# Recognition of an archaeal MobB surface by a minibinder

The surface covered in this study is an exposed β-strand, with its neighboring helices and loops, on an archaeal molybdopterin-guanine dinucleotide biosynthesis protein B (MobB). A 65-residue minibinder lays its own second strand alongside the target's and sets a helix on either side. All structures and binding changes here are predictions from a computational model, not measurements.

Target sequence: MKAISVVGPHKSGKTTLVTALVRALAEHGRVGTIKHMPGHPMDQGDTGRHFQVGASVVMGLGQACMRLCREWTLESALQDLEESGMDYAIVEGFKNSALPKIVLGGIKVTNAVRELNVSQLDEDTVKELAEMVMQMEDY

Starting binder: SNTITITLDAPATAADSRDAMRRGLAEARERGMDDYQVSIIFDDETGNLEILIMDRADQEAYLAQ

This is the structural model for those sequences.
């Protein structure tokens, strides 16, 4: 399975690039995605309780986060995608991972294999990125 | 639509996620989904995990939201 991350600051066009790349790669194999939605720092007393009243989620947030941080990881999710038969894994975010990264918005990360702005996305650029991913070493 | 949605409320472990994936793929096979794609969403605020098993058109539409 080929695995790559798309990283950049908020509103740098990560979702636009991920969507375009997934569409291009889906013509050549099965594509999995992983998205990490960073938590909001809201857990402060009564205000935190009111925010946590949404749905079935509130009753385990603090304990659940501690358990998930110890057991569920990006690597376990990538293993699940590989075992499910995905040919490509496109990760949105996780800028501190060891994955090869397509970098938007000029942030500094390890293992950057391509840097661009979302304004540079056209059909030829997306095709080049998809071909790069298909030629990468397996994860 | 032919989307299989699996929600794991916190606390979900890596083992729980793997079991949920295997059950979801078994359901996809039973439905005859030959060309499935998988999306995994982790919510840091809630600790919830969502696994979506979709055909290509559904995954593309989901990601474009």
């Amino acid at each position: 399975m080929k695995a790559i991350s798309v990283v950049g600051p908020h509103k740098s066009g990560k979702t636009t690039l991920v969507t375009a790349l997934v569409r291009a790669l889906a013509e050549h194999g099965r594509v999995g995605t992983i998205k990490h939605m960073p938590g909001h720092p809201m857990d402060q007393g009564d205000t935190g309780r009111h925010f946590q009243v949404g749905a079935s989620v509130v009753m385990g947030l603090g304990q659940a986060c501690m358990r998930l941080c110890r057991e569920w990881t990006l690597e376990s999710a990538l293993q699940d995608l590989e075992e499910s038969g995905m040919d490509y894994a496109i990760v949105e975010g996780f800028k501190n991972s060891a994955l090869p990264k397509i970098v938007l918005g000029g942030i500094k990360v390890t293992n950057a294999v391509r840097e661009l702005n979302v304004s540079q996305l056209d059909e030829d650029t997306v095709k080049e990125l998809a071909e790069m991913v298909m030629q990468m070493e397996d994860y | 639509s032919n989307t299989i949605t699996i929600t794991l409320d916190a606390p979900a472990t890596a083992a729980d996620s793997r079991d949920a994936m295997r059950r979801g793929l078994a359901e996809a096979r039973e439905r005859g989904m030959d060309d499935y794609q998988v999306s995994i969403i982790f919510d840091d605020e809630t600790g919830n995990l969502e696994i979506l098993i979709m055909d290509r058109a559904d995954q593309e539409a989901y990601l474009a939201q």

Each design changes the incumbent, the best binder so far, and is compared with it.

Design 1. The change is Ile40→Lys. This binder isoleucine pairs through its backbone with the target's Thr33 and Lys35, while its side chain rests on Ala77 and Leu81. The variant is predicted to lose much of its affinity, and the starting binder stays. No reliable bound arrangement emerges, probably because a charge is costly to bury against a nonpolar patch.

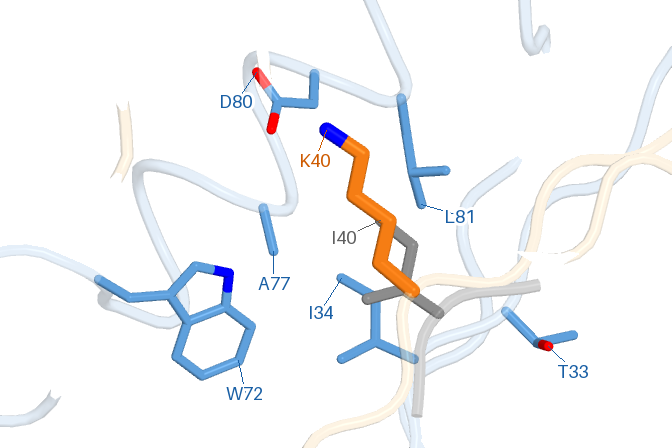
Ile40→Lys on the earlier pose near target Ala77 and Leu81, with the old side chain gray, the new one orange and target residues blue. The close-ups each come from a single predicted structure, whose polar contacts are dashed; the text counts only contacts that most of the models share.

Design 2. Asp44→Asn, Gly47→Phe and Glu60→Lys enter together. Binder Asp44 hydrogen-bonds to target His36 and pairs with the Met37 backbone, Gly47 grazes target Leu68, and Glu60 forms a salt bridge with target Arg23. Against the incumbent, predicted binding is judged worse, and the changes are dropped. The model cannot place this binder with confidence. Lysine may repel Arg23, or phenylalanine may crowd the space a glycine occupied, but the effects cannot be separated.

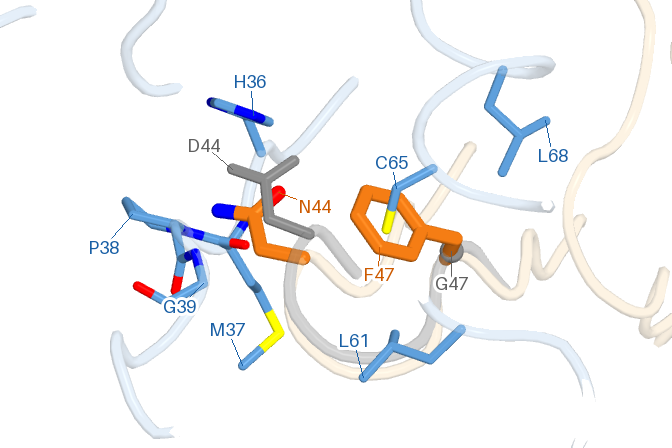
Asp44→Asn and Gly47→Phe on the earlier pose, near target His36, Met37 and Leu68.

Design 3. Arg18→Gly is combined with Ile40→Ala. Binder Arg18 makes a salt bridge to target Asp80 and a hydrogen bond to Gln79, while Ile40 covers target Ala77 and Leu81. Modeling suggests a large loss of affinity, so neither is kept. The bound position is again uncertain. Alanine could leave a cavity, while glycine gives up the salt bridge and may loosen the binder's first helix.

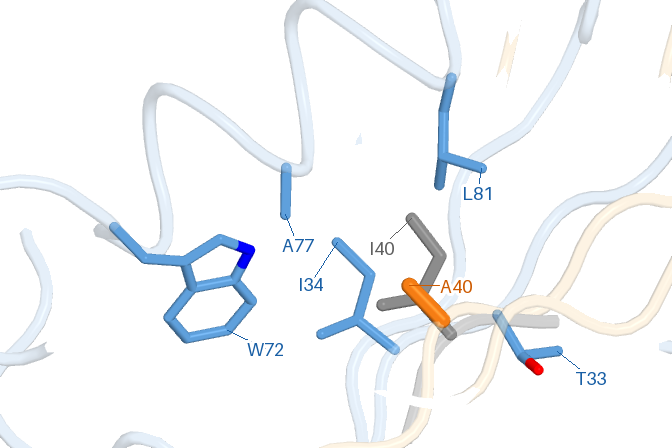
Ile40→Ala on the earlier pose, near target Ala77 and Leu81.

Design 4. The change is Val38→Ile, at a binder strand position that pairs with the backbone of target Thr33 and leans on Leu81 and Met86. The variant is expected to gain affinity and becomes the incumbent. Isoleucine has the same partners, although a salt bridge from binder Arg22 to target Glu83 disappears. Its additional carbon presumably fills the nonpolar site better while preserving the β-branching that suits a strand.

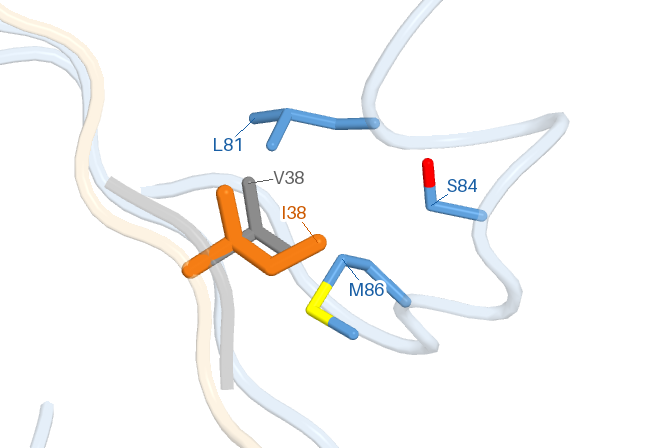
Val38→Ile beside target Leu81, Ser84 and Met86.

Design 5. Gln37→Arg accompanies Phe42→Tyr. Binder Gln37 lies against target Arg30 and Val31, hydrogen-bonding to the latter's backbone. Phe42 pairs with the main chain of target Lys35 and Met37, and its ring touches His36, Trp72, Thr73, Ala77 and Phe94. Predicted binding is judged far better, and both changes are carried forward. The binder shifts, with Tyr42 keeping the backbone pairing and the Trp72 contact. Arg37 still lies on target Arg30 and Val31, despite bringing like charges together. These contacts do not explain the gain, and neither change can claim it alone.

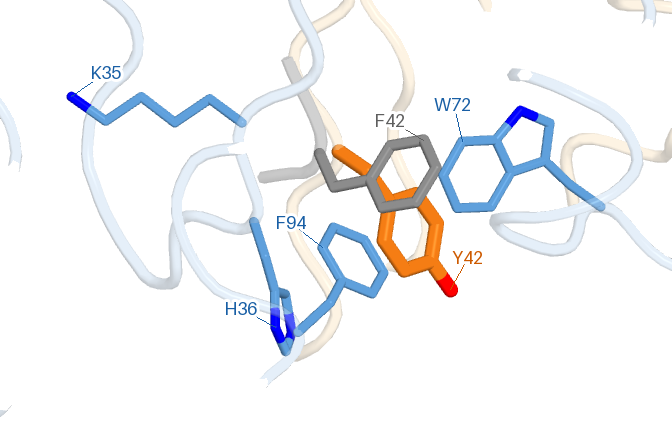
Phe42→Tyr near target His36, Trp72 and Phe94, with the earlier binder overlaid on the new pose.

Design 6. Ser39→Asn replaces a binder side chain that hydrogen-bonds to target Thr33. Modeling suggests that affinity stays about the same, so the incumbent stands. Asparagine keeps the bond, and in a shifted pose binder Tyr42 reaches target Phe94 while Asp44 pairs with the target's Met37 backbone. Either small, neutral polar residue appears to serve.

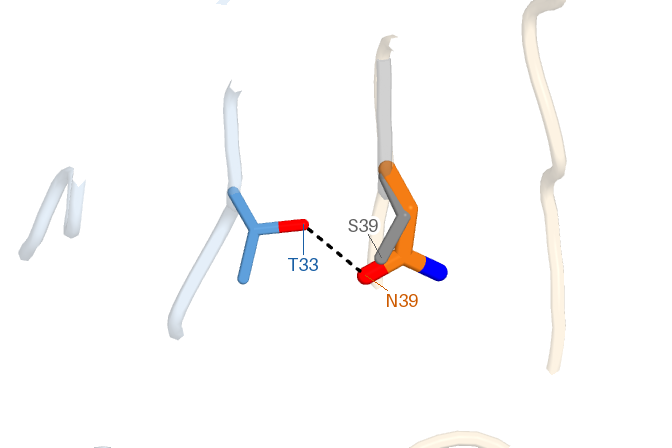
Ser39→Asn beside target Thr33, with the earlier binder overlaid on the new pose.

Design 7. The changes are Ser1→Asn, Tyr36→Phe and Ser39→Arg. Binder Ser1 has no lasting target contact, and Ser39 bonds to target Thr33. Tyr36 touches target Met86, bonds through its backbone to Arg30, and offers its hydroxyl to the Ser84 backbone. The variant is predicted to bind far more weakly and is discarded. No convincing complex is obtained. The missing hydroxyl and the bulky charge beside Thr33 are both plausible causes.

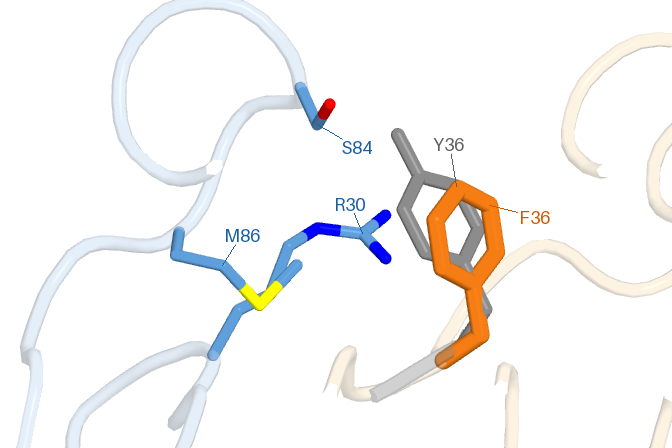
Tyr36→Phe on the earlier pose, near target Arg30, Ser84 and Met86.

Design 8. Ala15→Tyr, Arg18→Asn and Glu27→Trp all fall in the binder's first helix. Only Arg18 steadily engages the target, now lying against Asp80 and forming a salt bridge with Glu83. Computed binding is judged far worse, and the incumbent remains. The pose moves: Trp27 meets target Ala64, Tyr15 finds no regular partner, and Asn18 scarcely reaches Asp80. Losing a positive charge at this acidic patch may contribute.

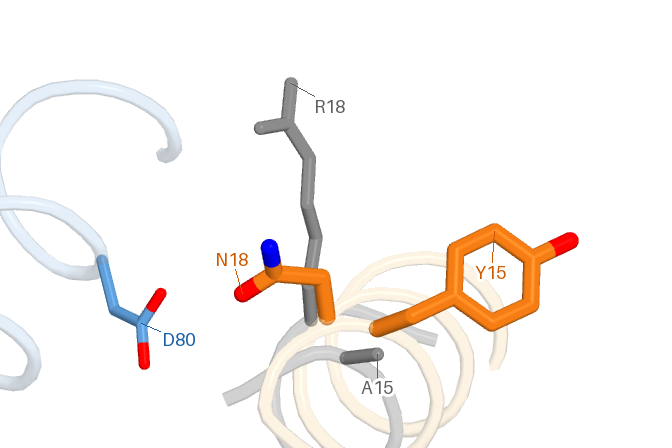
Arg18→Asn and Ala15→Tyr, shown with target Asp80 and the earlier binder overlaid on the new pose.

Design 9. Arg37→Gln is joined by Asp43→Glu and Asp58→Asn. Binder Arg37 rests on target Arg30 and Val31, Asp43 skims the target's Met37 to Gly39, and Asp58 has no steady partner. Modeling suggests a steep fall in affinity, and the set is rejected. Gln37 recovers its bond to the target's Val31 backbone, and Glu43 gains one to the His40 backbone. Added hydrogen bonds thus need not improve a prediction. The result is consistent with a benefit from Arg37 but does not isolate it.

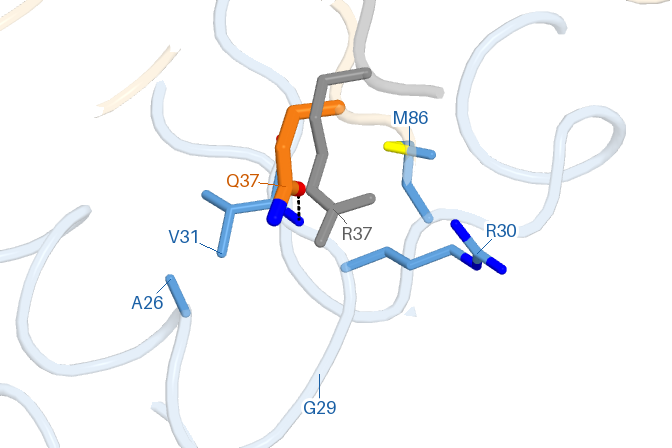
Arg37→Gln beside target Arg30 and Val31.

Design 10. Leu63→Ala shortens a residue near the binder's C-terminus that contacts target Thr19, Val22 and Thr33 and bonds to Thr19 through its backbone. The variant is expected to lose a great deal of affinity, so leucine stays. The model finds no dependable placement. Since alanine could still make the backbone bond, the likely loss is the side-chain packing that anchors the binder's second helix.

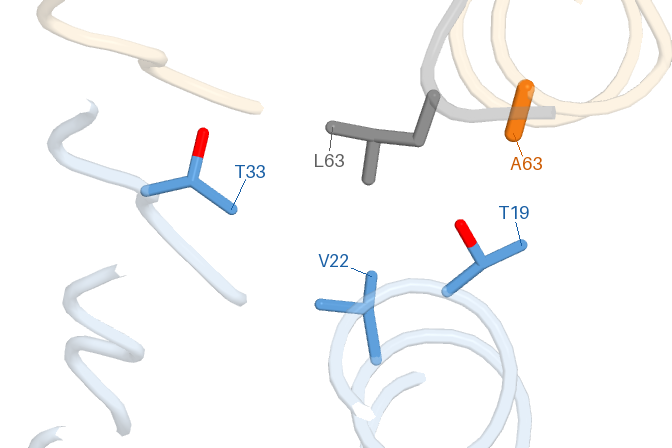
Leu63→Ala on the earlier pose, near target Thr19, Val22 and Thr33.

Design 11. Ser39→Asn returns, with Glu50→Gln and Asp55→Thr. Binder Ser39 bonds to target Thr33, while the two acidic residues, on the binder's third strand, make no sustained target contact. Predicted binding is judged better, and this design becomes the incumbent. Asn39 keeps the bond, and the shifted pose gains the target Phe94 and Met37 contacts seen in design 6. Because Asn39 alone makes little difference, the gain probably involves Gln50 or Thr55, perhaps through reduced negative charge or a steadier sheet. Direct contacts do not account for it.

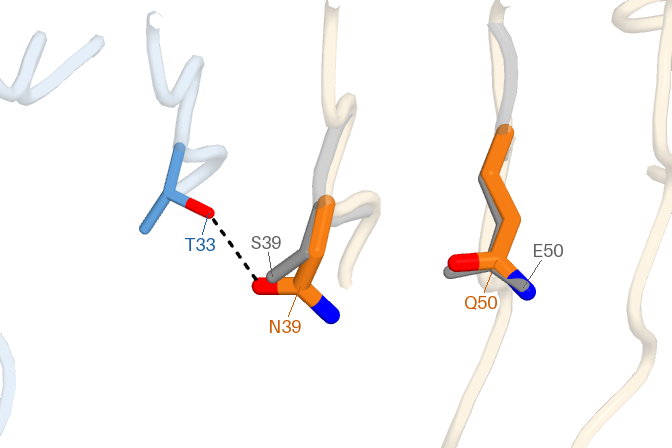
Ser39→Asn and Glu50→Gln, shown with target Thr33 and the earlier binder overlaid on the new pose.

Design 12. Asn39→Glu is paired with Tyr42→Phe. Binder Asn39 bonds to target Thr33, and the Tyr42 ring touches target Trp72 and Phe94. Modeling suggests a large drop in affinity, and neither change is retained. Glu39 still bonds to Thr33, but Phe42 loses Phe94, and the shifted binder's Arg18 and Met21 no longer lie against target Asp80. The new charge or the missing hydroxyl could be responsible.

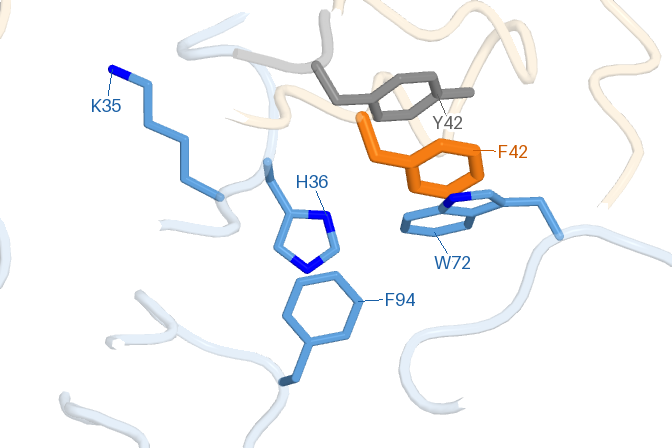
Tyr42→Phe near target Lys35, His36, Trp72 and Phe94.

Design 13. Tyr42→Phe now comes with Asp43→Asn and Glu45→Ala. Binder Tyr42 sits on target Trp72 and Phe94, while both acidic residues merely brush the target around Met37. The variant is predicted to bind much more weakly and is set aside. Phe42 contacts a wider patch, including target Ile34, His36 and Ala77, but the binder moves, and its Ala12 and Ala14 lose backbone bonds to target Trp72 and Arg70. Together with designs 5 and 12, this points toward tyrosine at 42, although that change is never tested alone.

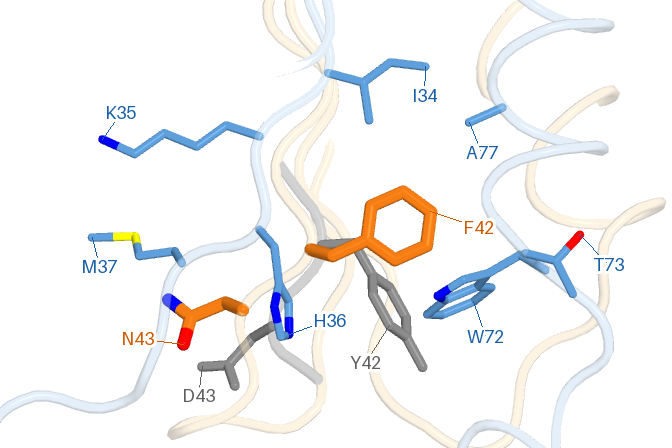
Tyr42→Phe and Asp43→Asn near target His36, Met37 and Trp72, with the earlier binder overlaid on the new pose.

Design 14. Ile38→Tyr places a ring where the binder's isoleucine fits against target Leu81 and Met86. Computed binding is judged far worse, and isoleucine is kept. No trustworthy pose results. A site that accepts valine and prefers isoleucine probably lacks room for tyrosine.

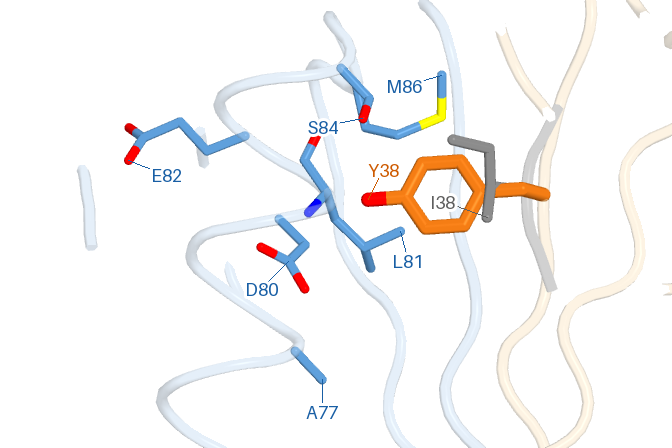
Ile38→Tyr on the earlier pose, near target Leu81, Ser84 and Met86.

Design 15. Ala14→Leu is combined with Arg18→Lys. Binder Ala14 shares a backbone bond with target Arg70, and Arg18 engages target Asp80 and Glu83. Modeling suggests a large loss of affinity, leaving the incumbent in place. The backbone bond and the Glu83 salt bridge survive, but neither Lys18 nor binder Met21 rests on Asp80. Arginine's broad, flat end may matter beyond its charge, or leucine may be too bulky here.

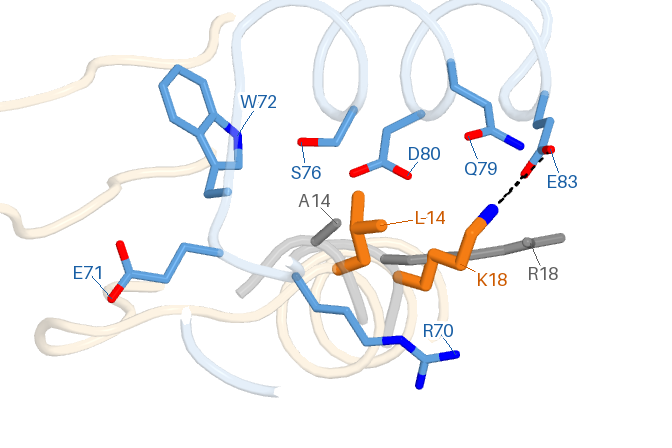
Ala14→Leu and Arg18→Lys near target Arg70, Asp80 and Glu83.

Design 16. The changes are Arg37→Gly and Glu45→Val. Binder Arg37 lies on target Arg30 and Val31, and Glu45 lightly touches the target loop around His40. The variant is expected to lose affinity and is not adopted. Val45 meets His40, but Gly37 hardly touches the target, and binder Tyr36 and Asp44 lose their backbone bonds to target Arg30 and Met37. Glycine may loosen the strand, though valine's share is unknown.

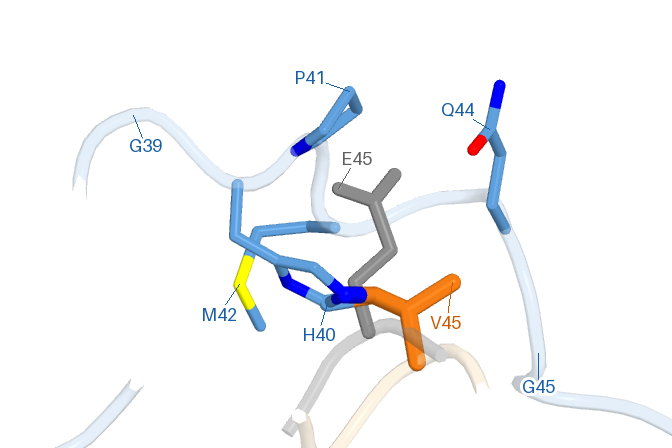
Glu45→Val near target Gly39, His40 and Pro41.

The best binder overall is design 11, which carries Gln37→Arg, Val38→Ile, Ser39→Asn, Phe42→Tyr, Glu50→Gln and Asp55→Thr. Its interface is modeled with confidence, and its predicted binding is far better than that of the starting binder.

Final binder: SNTITITLDAPATAADSRDAMRRGLAEARERGMDDYRINIIYDDETGNLQILIMTRADQEAYLAQ

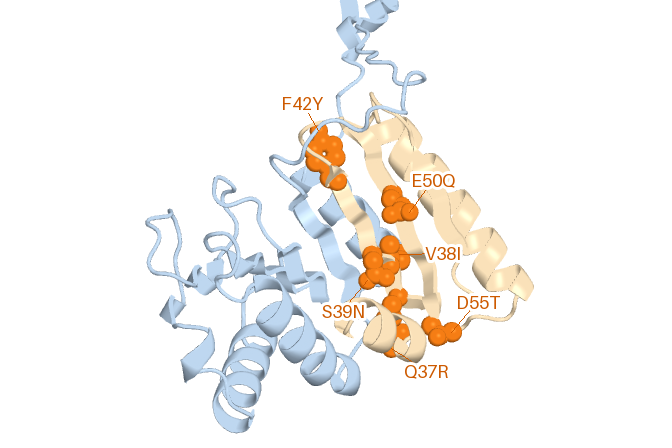
The final complex, with the target pale blue, the binder pale orange and side chains that differ from the start as orange spheres.

The predictions favor a binder strand paired with the target's Thr33 to Met37 and supported by well-fitted aliphatic side chains: isoleucine at binder positions 38 and 40 over target Leu81, and leucine at 63 against target Thr19 and Val22. Binder position 39 suits serine or asparagine, bonded to target Thr33.

On evidence from combined changes, the predictions also favor binder Tyr42 against target Trp72, Tyr36 by Ser84 and Met86, Arg37 over Arg30 and Val31, Arg18 at Asp80 and Glu83, and Glu60 opposite Arg23. Neutral residues at binder positions 50 and 55 may help indirectly. The clearest things to avoid in the binder are a lysine at 40, a large ring at 38 and a shortened side chain at 63; charge at 39 and glycine at 18 or 37 are also suspect.